Substitutions in an antibody Fv against a DUF1292 domain-containing protein

Target, from unclassified Bacillota: MDTIVLDDGIEYAIVREDVINGTEYTLFANVNDNSKICFRKTVIEDGEEYYIGLDSDKEFDLVSAHFTKSLLKEIDK

Starting Fv: VH: QVQLVETGGGLVQPGGSLRLSCEASEITLSNSILTWVRQAPGKGLEWVSLIDFADRTSLSDSLKGRFTVSRDNSKNTMNLEMNSLRAGDTAVYYCARLFNLLDPGEVVWGQGTTVTVSS VL: AIQLTQSPSSLSASVGDRVTITCQATHDEYSFFNWYQQKPGKAPKLLIYDADHLQTGVPSRFSGSGFGTTFTFTISSLQPEDIATYFCHQLYPRSSIFGPGTKVEIK

Binder residues carry H: (heavy) or L: (light), target residues have no prefix, and numbering is sequential along each chain. Structures and binding outcomes are all predictions, with nothing measured.

The site has a helical face running from acidic Asp57 and Asp61, past Thr68 and Lys69, to hydrophobic Leu71, Leu72 and Ile75. Beside it lie the nonpolar strand residues Val15, Ile37 and Phe39 and a loop bearing Asn34 and Ser35. The starting Fv is the first lead.

1. Per the modelling, L:p.Thr56Lys appears to be neutral for binding. The CDR-L2 threonine has no stable contact, and lysine only grazes Asp76. Opposite charges probably gain little from so glancing an encounter, and the starting Fv remains the current lead.

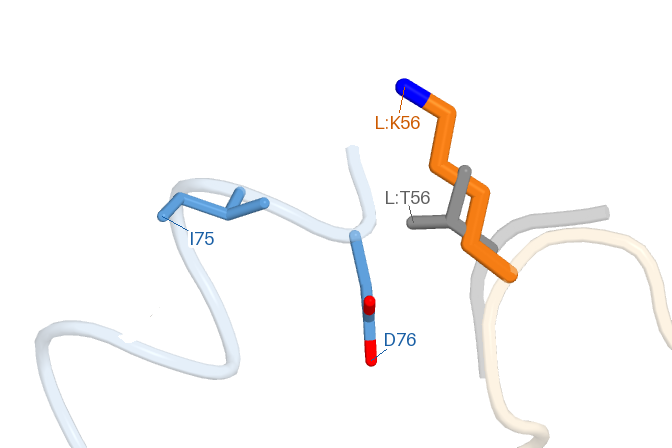
L:p.Thr56Lys near Ile75 and Asp76, with the old side chain gray, the new one orange and target residues blue. Here and below, any dashes link polar atoms that lie close in one sampled model; some don't hold up in repeat predictions, and the text doesn't count them.

2. With H:p.Phe99Tyr + L:p.Phe33Arg, interaction with the target is predicted to be disfavoured. Either ring at H:99, in CDR-H3, rests against Thr68 and Leu72, and neither residue at L:33 engages the target. The contacts don't explain the decline, and the pair is dropped.

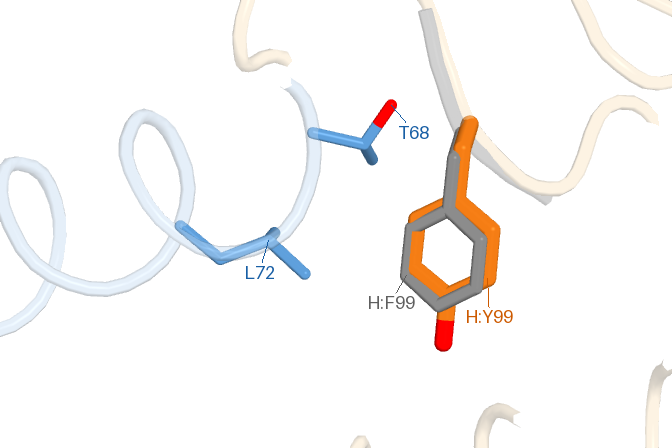
H:p.Phe99Tyr beside Thr68 and Leu72.

3. What H:p.Arg56Lys + H:p.Leu102Ala does to predicted binding is weaken it greatly. In CDR-H2, H:Arg56 forms salt bridges with Asp57 and Asp61 and leans on Phe60, whereas lysine keeps only the Asp57 bridge. In CDR-H3, alanine loses the leucine's contacts with Val15, Asn34 and Ile37. Losing either the broad guanidinium group or the hydrophobic reach could be costly.

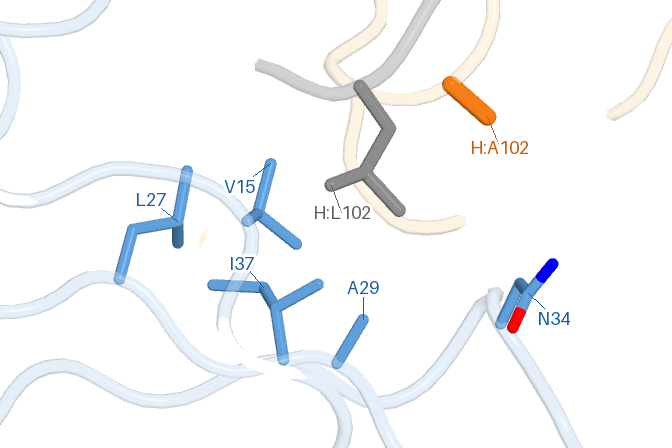
H:p.Leu102Ala with Val15, Asn34 and Ile37.

4. Taken as a pair, H:p.Asn31Asp + H:p.Phe53Gly appears to strongly disfavour modelled binding. H:Asn31 in CDR-H1 hydrogen-bonds to the Asn34 backbone and touches Ser35 and Ile37. Aspartate, lacking the amide donor, merely brushes Ser35 and Lys36. Glycine removes the CDR-H2 ring from Phe60, Ser64 and Thr68. The two effects can't be separated, and neither substitution is kept.

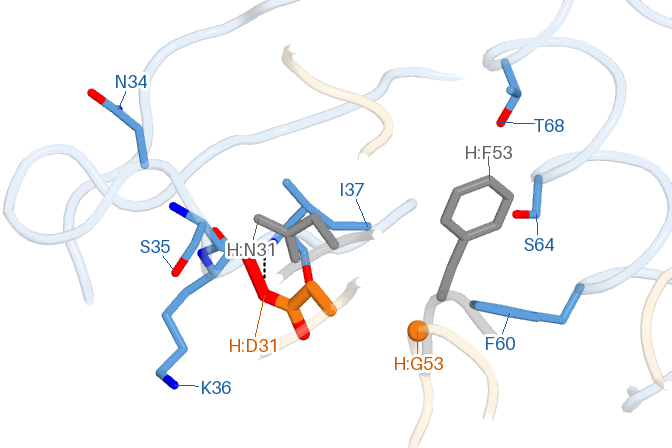
H:p.Asn31Asp + H:p.Phe53Gly with Asn34, Ser35, Phe60 and Ser64.

5. Carrying H:p.Arg56Val + H:p.Phe99His, the binder is much impaired in predicted binding relative to the current lead. Short, uncharged valine gives up both salt bridges and the Phe60 contact. Histidine, smaller and more polar than phenylalanine, keeps Thr68 but loses Leu72. Charge pairing and hydrophobic cover plausibly both matter.

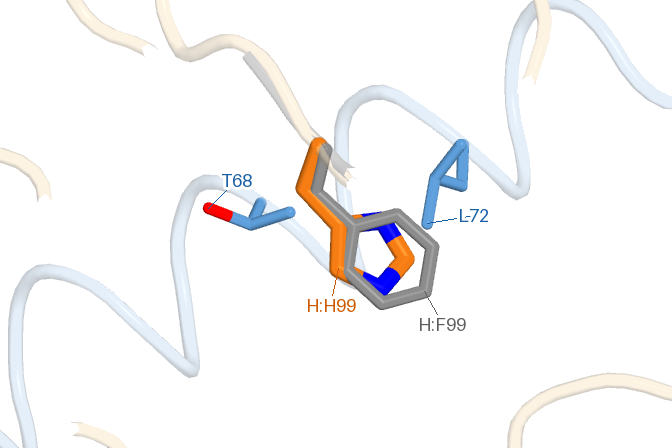
H:p.Phe99His beside Thr68 and Leu72.

6. Against the target, the H:p.Ile33Tyr + H:p.Phe53Pro form is predicted to perform better than the current lead. H:Ile33 in CDR-H1 makes no lasting contact, but tyrosine reaches Thr68, while proline surrenders the packing of H:Phe53. Elsewhere, H:Leu101 gains Leu27 and a backbone hydrogen bond to Arg16, and H:Asn31 switches its bond to the Ser35 backbone. Relocating the aromatic bulk may let the loops settle against the strands. Both substitutions carry forward.

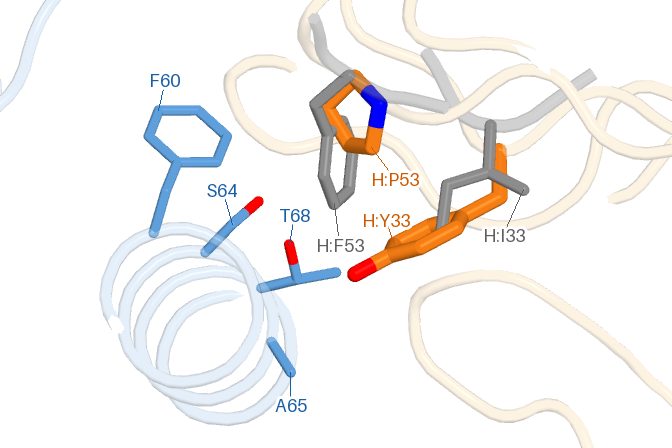
H:p.Ile33Tyr + H:p.Phe53Pro with Phe60, Ser64 and Thr68.

7. Per the calculation, H:p.Asp52Asn appears to boost binding. The CDR-H2 aspartate sits close to Asp61, negative against negative. Asparagine has nearly the same shape, carries no charge and hydrogen-bonds to Asp61. Trading repulsion for a bond likely explains the gain, even though H:Arg56 loses its Asp61 bridge and Phe60 contact. This becomes the current lead.

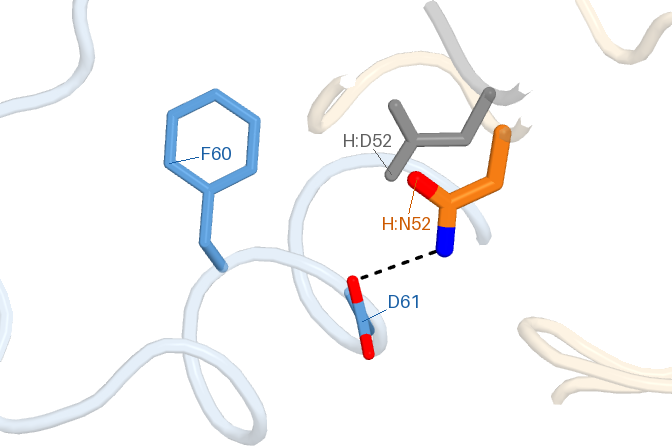
H:p.Asp52Asn beside Phe60 and Asp61.

8. With H:p.Tyr33Trp + H:p.Pro53Phe, interaction is expected to be heavily disfavoured. Tryptophan loses the tyrosine's hold on Thr68. The restored phenylalanine meets Ile37, Phe39, Phe60 and Ser64, far more surface than proline skims, but H:Leu101 loses its bond to Arg16. The added bulk may displace neighbouring loops, so a well-packed ring is no guarantee of a better design.

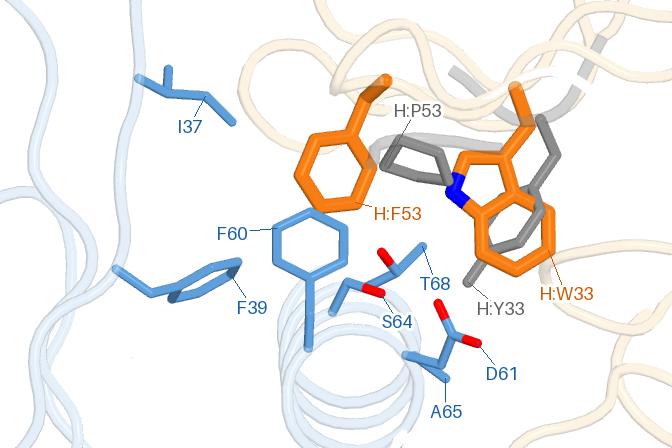
H:p.Tyr33Trp + H:p.Pro53Phe with Ile37, Phe39, Phe60 and Thr68.

9. What H:p.Ala54Gly + L:p.Arg94Ile does to computed binding is strengthen it. Both positions shed contacts: glycine in CDR-H2 hardly reaches Phe60, where alanine packs, and isoleucine in CDR-L3 abandons the arginine's salt bridge to Asp61. However, H:Arg56 regains its own Asp61 bridge, so perhaps the two arginines compete for one carboxylate. The pair joins the current lead, with the credit unresolved.

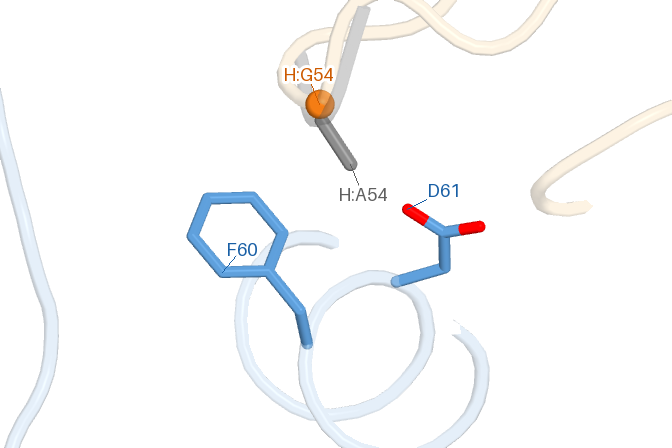
H:p.Ala54Gly beside Phe60 and Asp61.

10. Taken together, H:p.Leu101Asp + L:p.Ser31Gly appears to sharply disfavour predicted binding. H:Leu101 in CDR-H3 nestles among Leu27, Ile37, Phe39, Ser64 and Phe67, and L:Ser31 in CDR-L1 has a backbone hydrogen bond to Lys69. The variant can't be placed reliably, so its contacts are unknown. The cost of burying a carboxylate in that greasy pocket is a likely cause, though glycine may also loosen its loop.

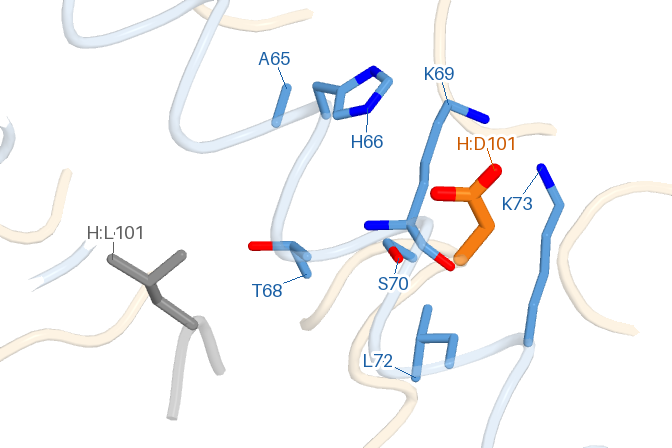
H:p.Leu101Asp overlaid on the current lead's pose, with Ala65, Thr68, Lys69 and Leu72 drawn.

11. Carrying H:p.Leu102Pro + L:p.Phe32Asn, the binder is impaired in modelled binding. Proline keeps the leucine's Ile37 contact and adds Val15, although neighbouring H:Leu101 loses Leu27. In CDR-L1, L:Phe32 lies across Ala65, Thr68, Lys69 and Leu72, a surface the small, polar asparagine scarcely reaches. That lost cover is a plausible cause.

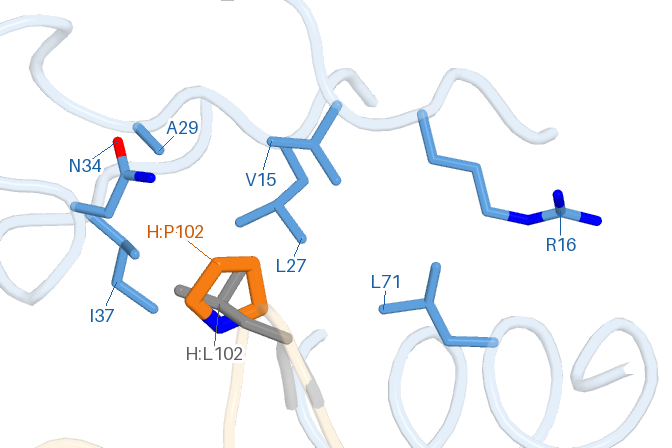
H:p.Leu102Pro with Val15, Leu27 and Ile37.

12. Against the target, the H:p.Pro53Phe + H:p.Phe99Tyr form is computed to perform far worse than the current lead. Tyrosine preserves the Leu72 contact. Phenylalanine at H:53 presses on Phe60, Ser64 and Thr68, while H:Tyr33 loses Thr68 and H:Asn52 loses its bond to Asp61. As in design 8, a large ring here may crowd out more useful interactions.

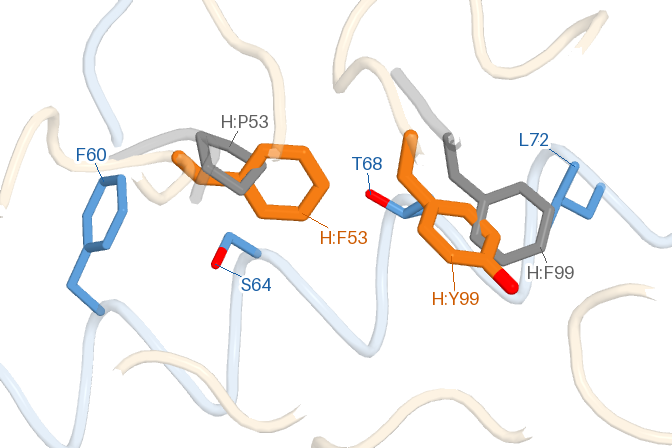
H:p.Pro53Phe + H:p.Phe99Tyr with Phe60, Ser64, Thr68 and Leu72.

13. Per the prediction, L:p.Phe32Asn alone appears to compromise binding. Broad aromatic packing along the helix shrinks to a faint touch on Leu72, and H:Leu101 slips away from Leu27, Ile37 and Phe67. The ring may therefore help seat the heavy chain too. This substitution could by itself account for design 11.

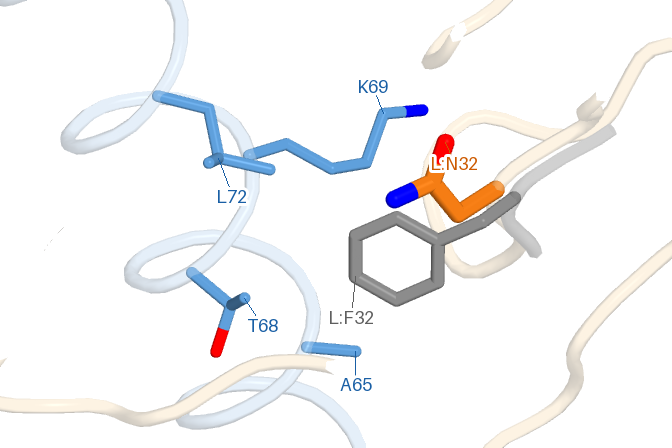
L:p.Phe32Asn with Ala65, Thr68, Lys69 and Leu72.

14. With H:p.Leu102His + H:p.Pro104Trp, interaction is predicted to be disfavoured. Histidine trades nonpolar Ile37 for Ser35, while tryptophan, also in CDR-H3, meets only the Leu71 and Ile75 that proline already covers. H:Tyr33 loses Thr68 and H:Leu101 loses Leu27, suggesting that the extra polarity or bulk disturbs the fit.

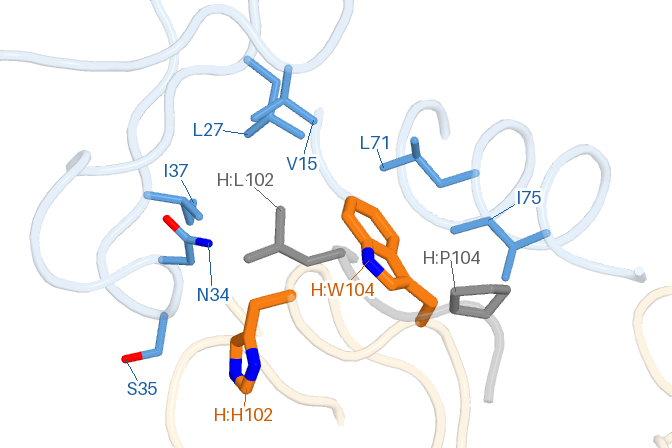
H:p.Leu102His + H:p.Pro104Trp with Ser35, Ile37, Leu71 and Ile75.

15. What H:p.Phe99Tyr + L:p.Ser31Asp does to expected binding is weaken it. Tyrosine keeps Leu72 and adds Thr68, aspartate keeps the backbone bond to Lys69 and adds Ala65, and L:Asp50 gains a salt bridge to Lys73. Against that, H:Tyr33, H:Arg56 and L:Tyr30 lose packing with Thr68, Asp61 and Leu62, respectively. These mixed changes don't clearly explain the result.

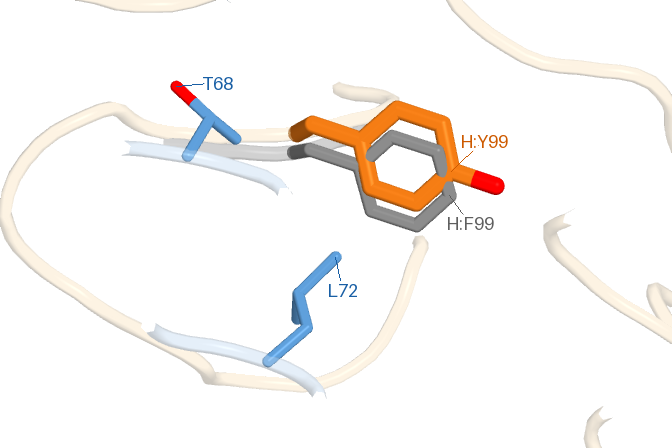
H:p.Phe99Tyr next to Thr68 and Leu72.

The best design overall is design 9, carrying H:p.Ile33Tyr + H:p.Asp52Asn + H:p.Phe53Pro + H:p.Ala54Gly + L:p.Arg94Ile. It is predicted to bind far better than the starting Fv, with a confidently modelled interface.

Final Fv: VH: QVQLVETGGGLVQPGGSLRLSCEASEITLSNSYLTWVRQAPGKGLEWVSLINPGDRTSLSDSLKGRFTVSRDNSKNTMNLEMNSLRAGDTAVYYCARLFNLLDPGEVVWGQGTTVTVSS VL: AIQLTQSPSSLSASVGDRVTITCQATHDEYSFFNWYQQKPGKAPKLLIYDADHLQTGVPSRFSGSGFGTTFTFTISSLQPEDIATYFCHQLYPISSIFGPGTKVEIK

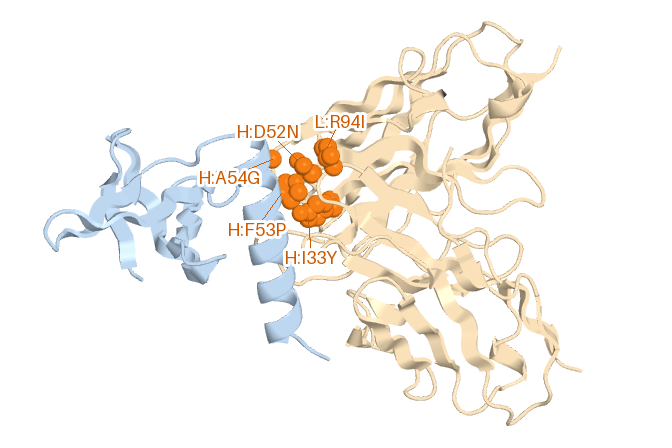
The final complex, with the target pale blue, the binder pale orange and side chains that differ from the start as orange spheres.

For this target, the predictions favour a hydrophobic centre: H:Leu101 in the pocket between strands and helix, H:Leu102 on Ile37, compact H:Pro104 on Leu71 and Ile75, and the rings of L:Phe32, H:Phe99 and H:Tyr33 along the helix. At Asp57 and Asp61, they favour arginine at H:56 and a neutral hydrogen-bond donor at H:52. H:Tyr33 with H:Pro53, and H:Gly54 with L:Ile94, are supported only as pairs.

The clearest things to avoid, each isolated by a single substitution, are an acid at H:52 and a small polar residue such as asparagine at L:32. Paired substitutions also argue against charge at H:101, a shorter side chain at H:56, and phenylalanine at H:53 once H:33 is aromatic. Tyrosine at H:99 appears only in designs predicted to bind more weakly, though it is never tested alone.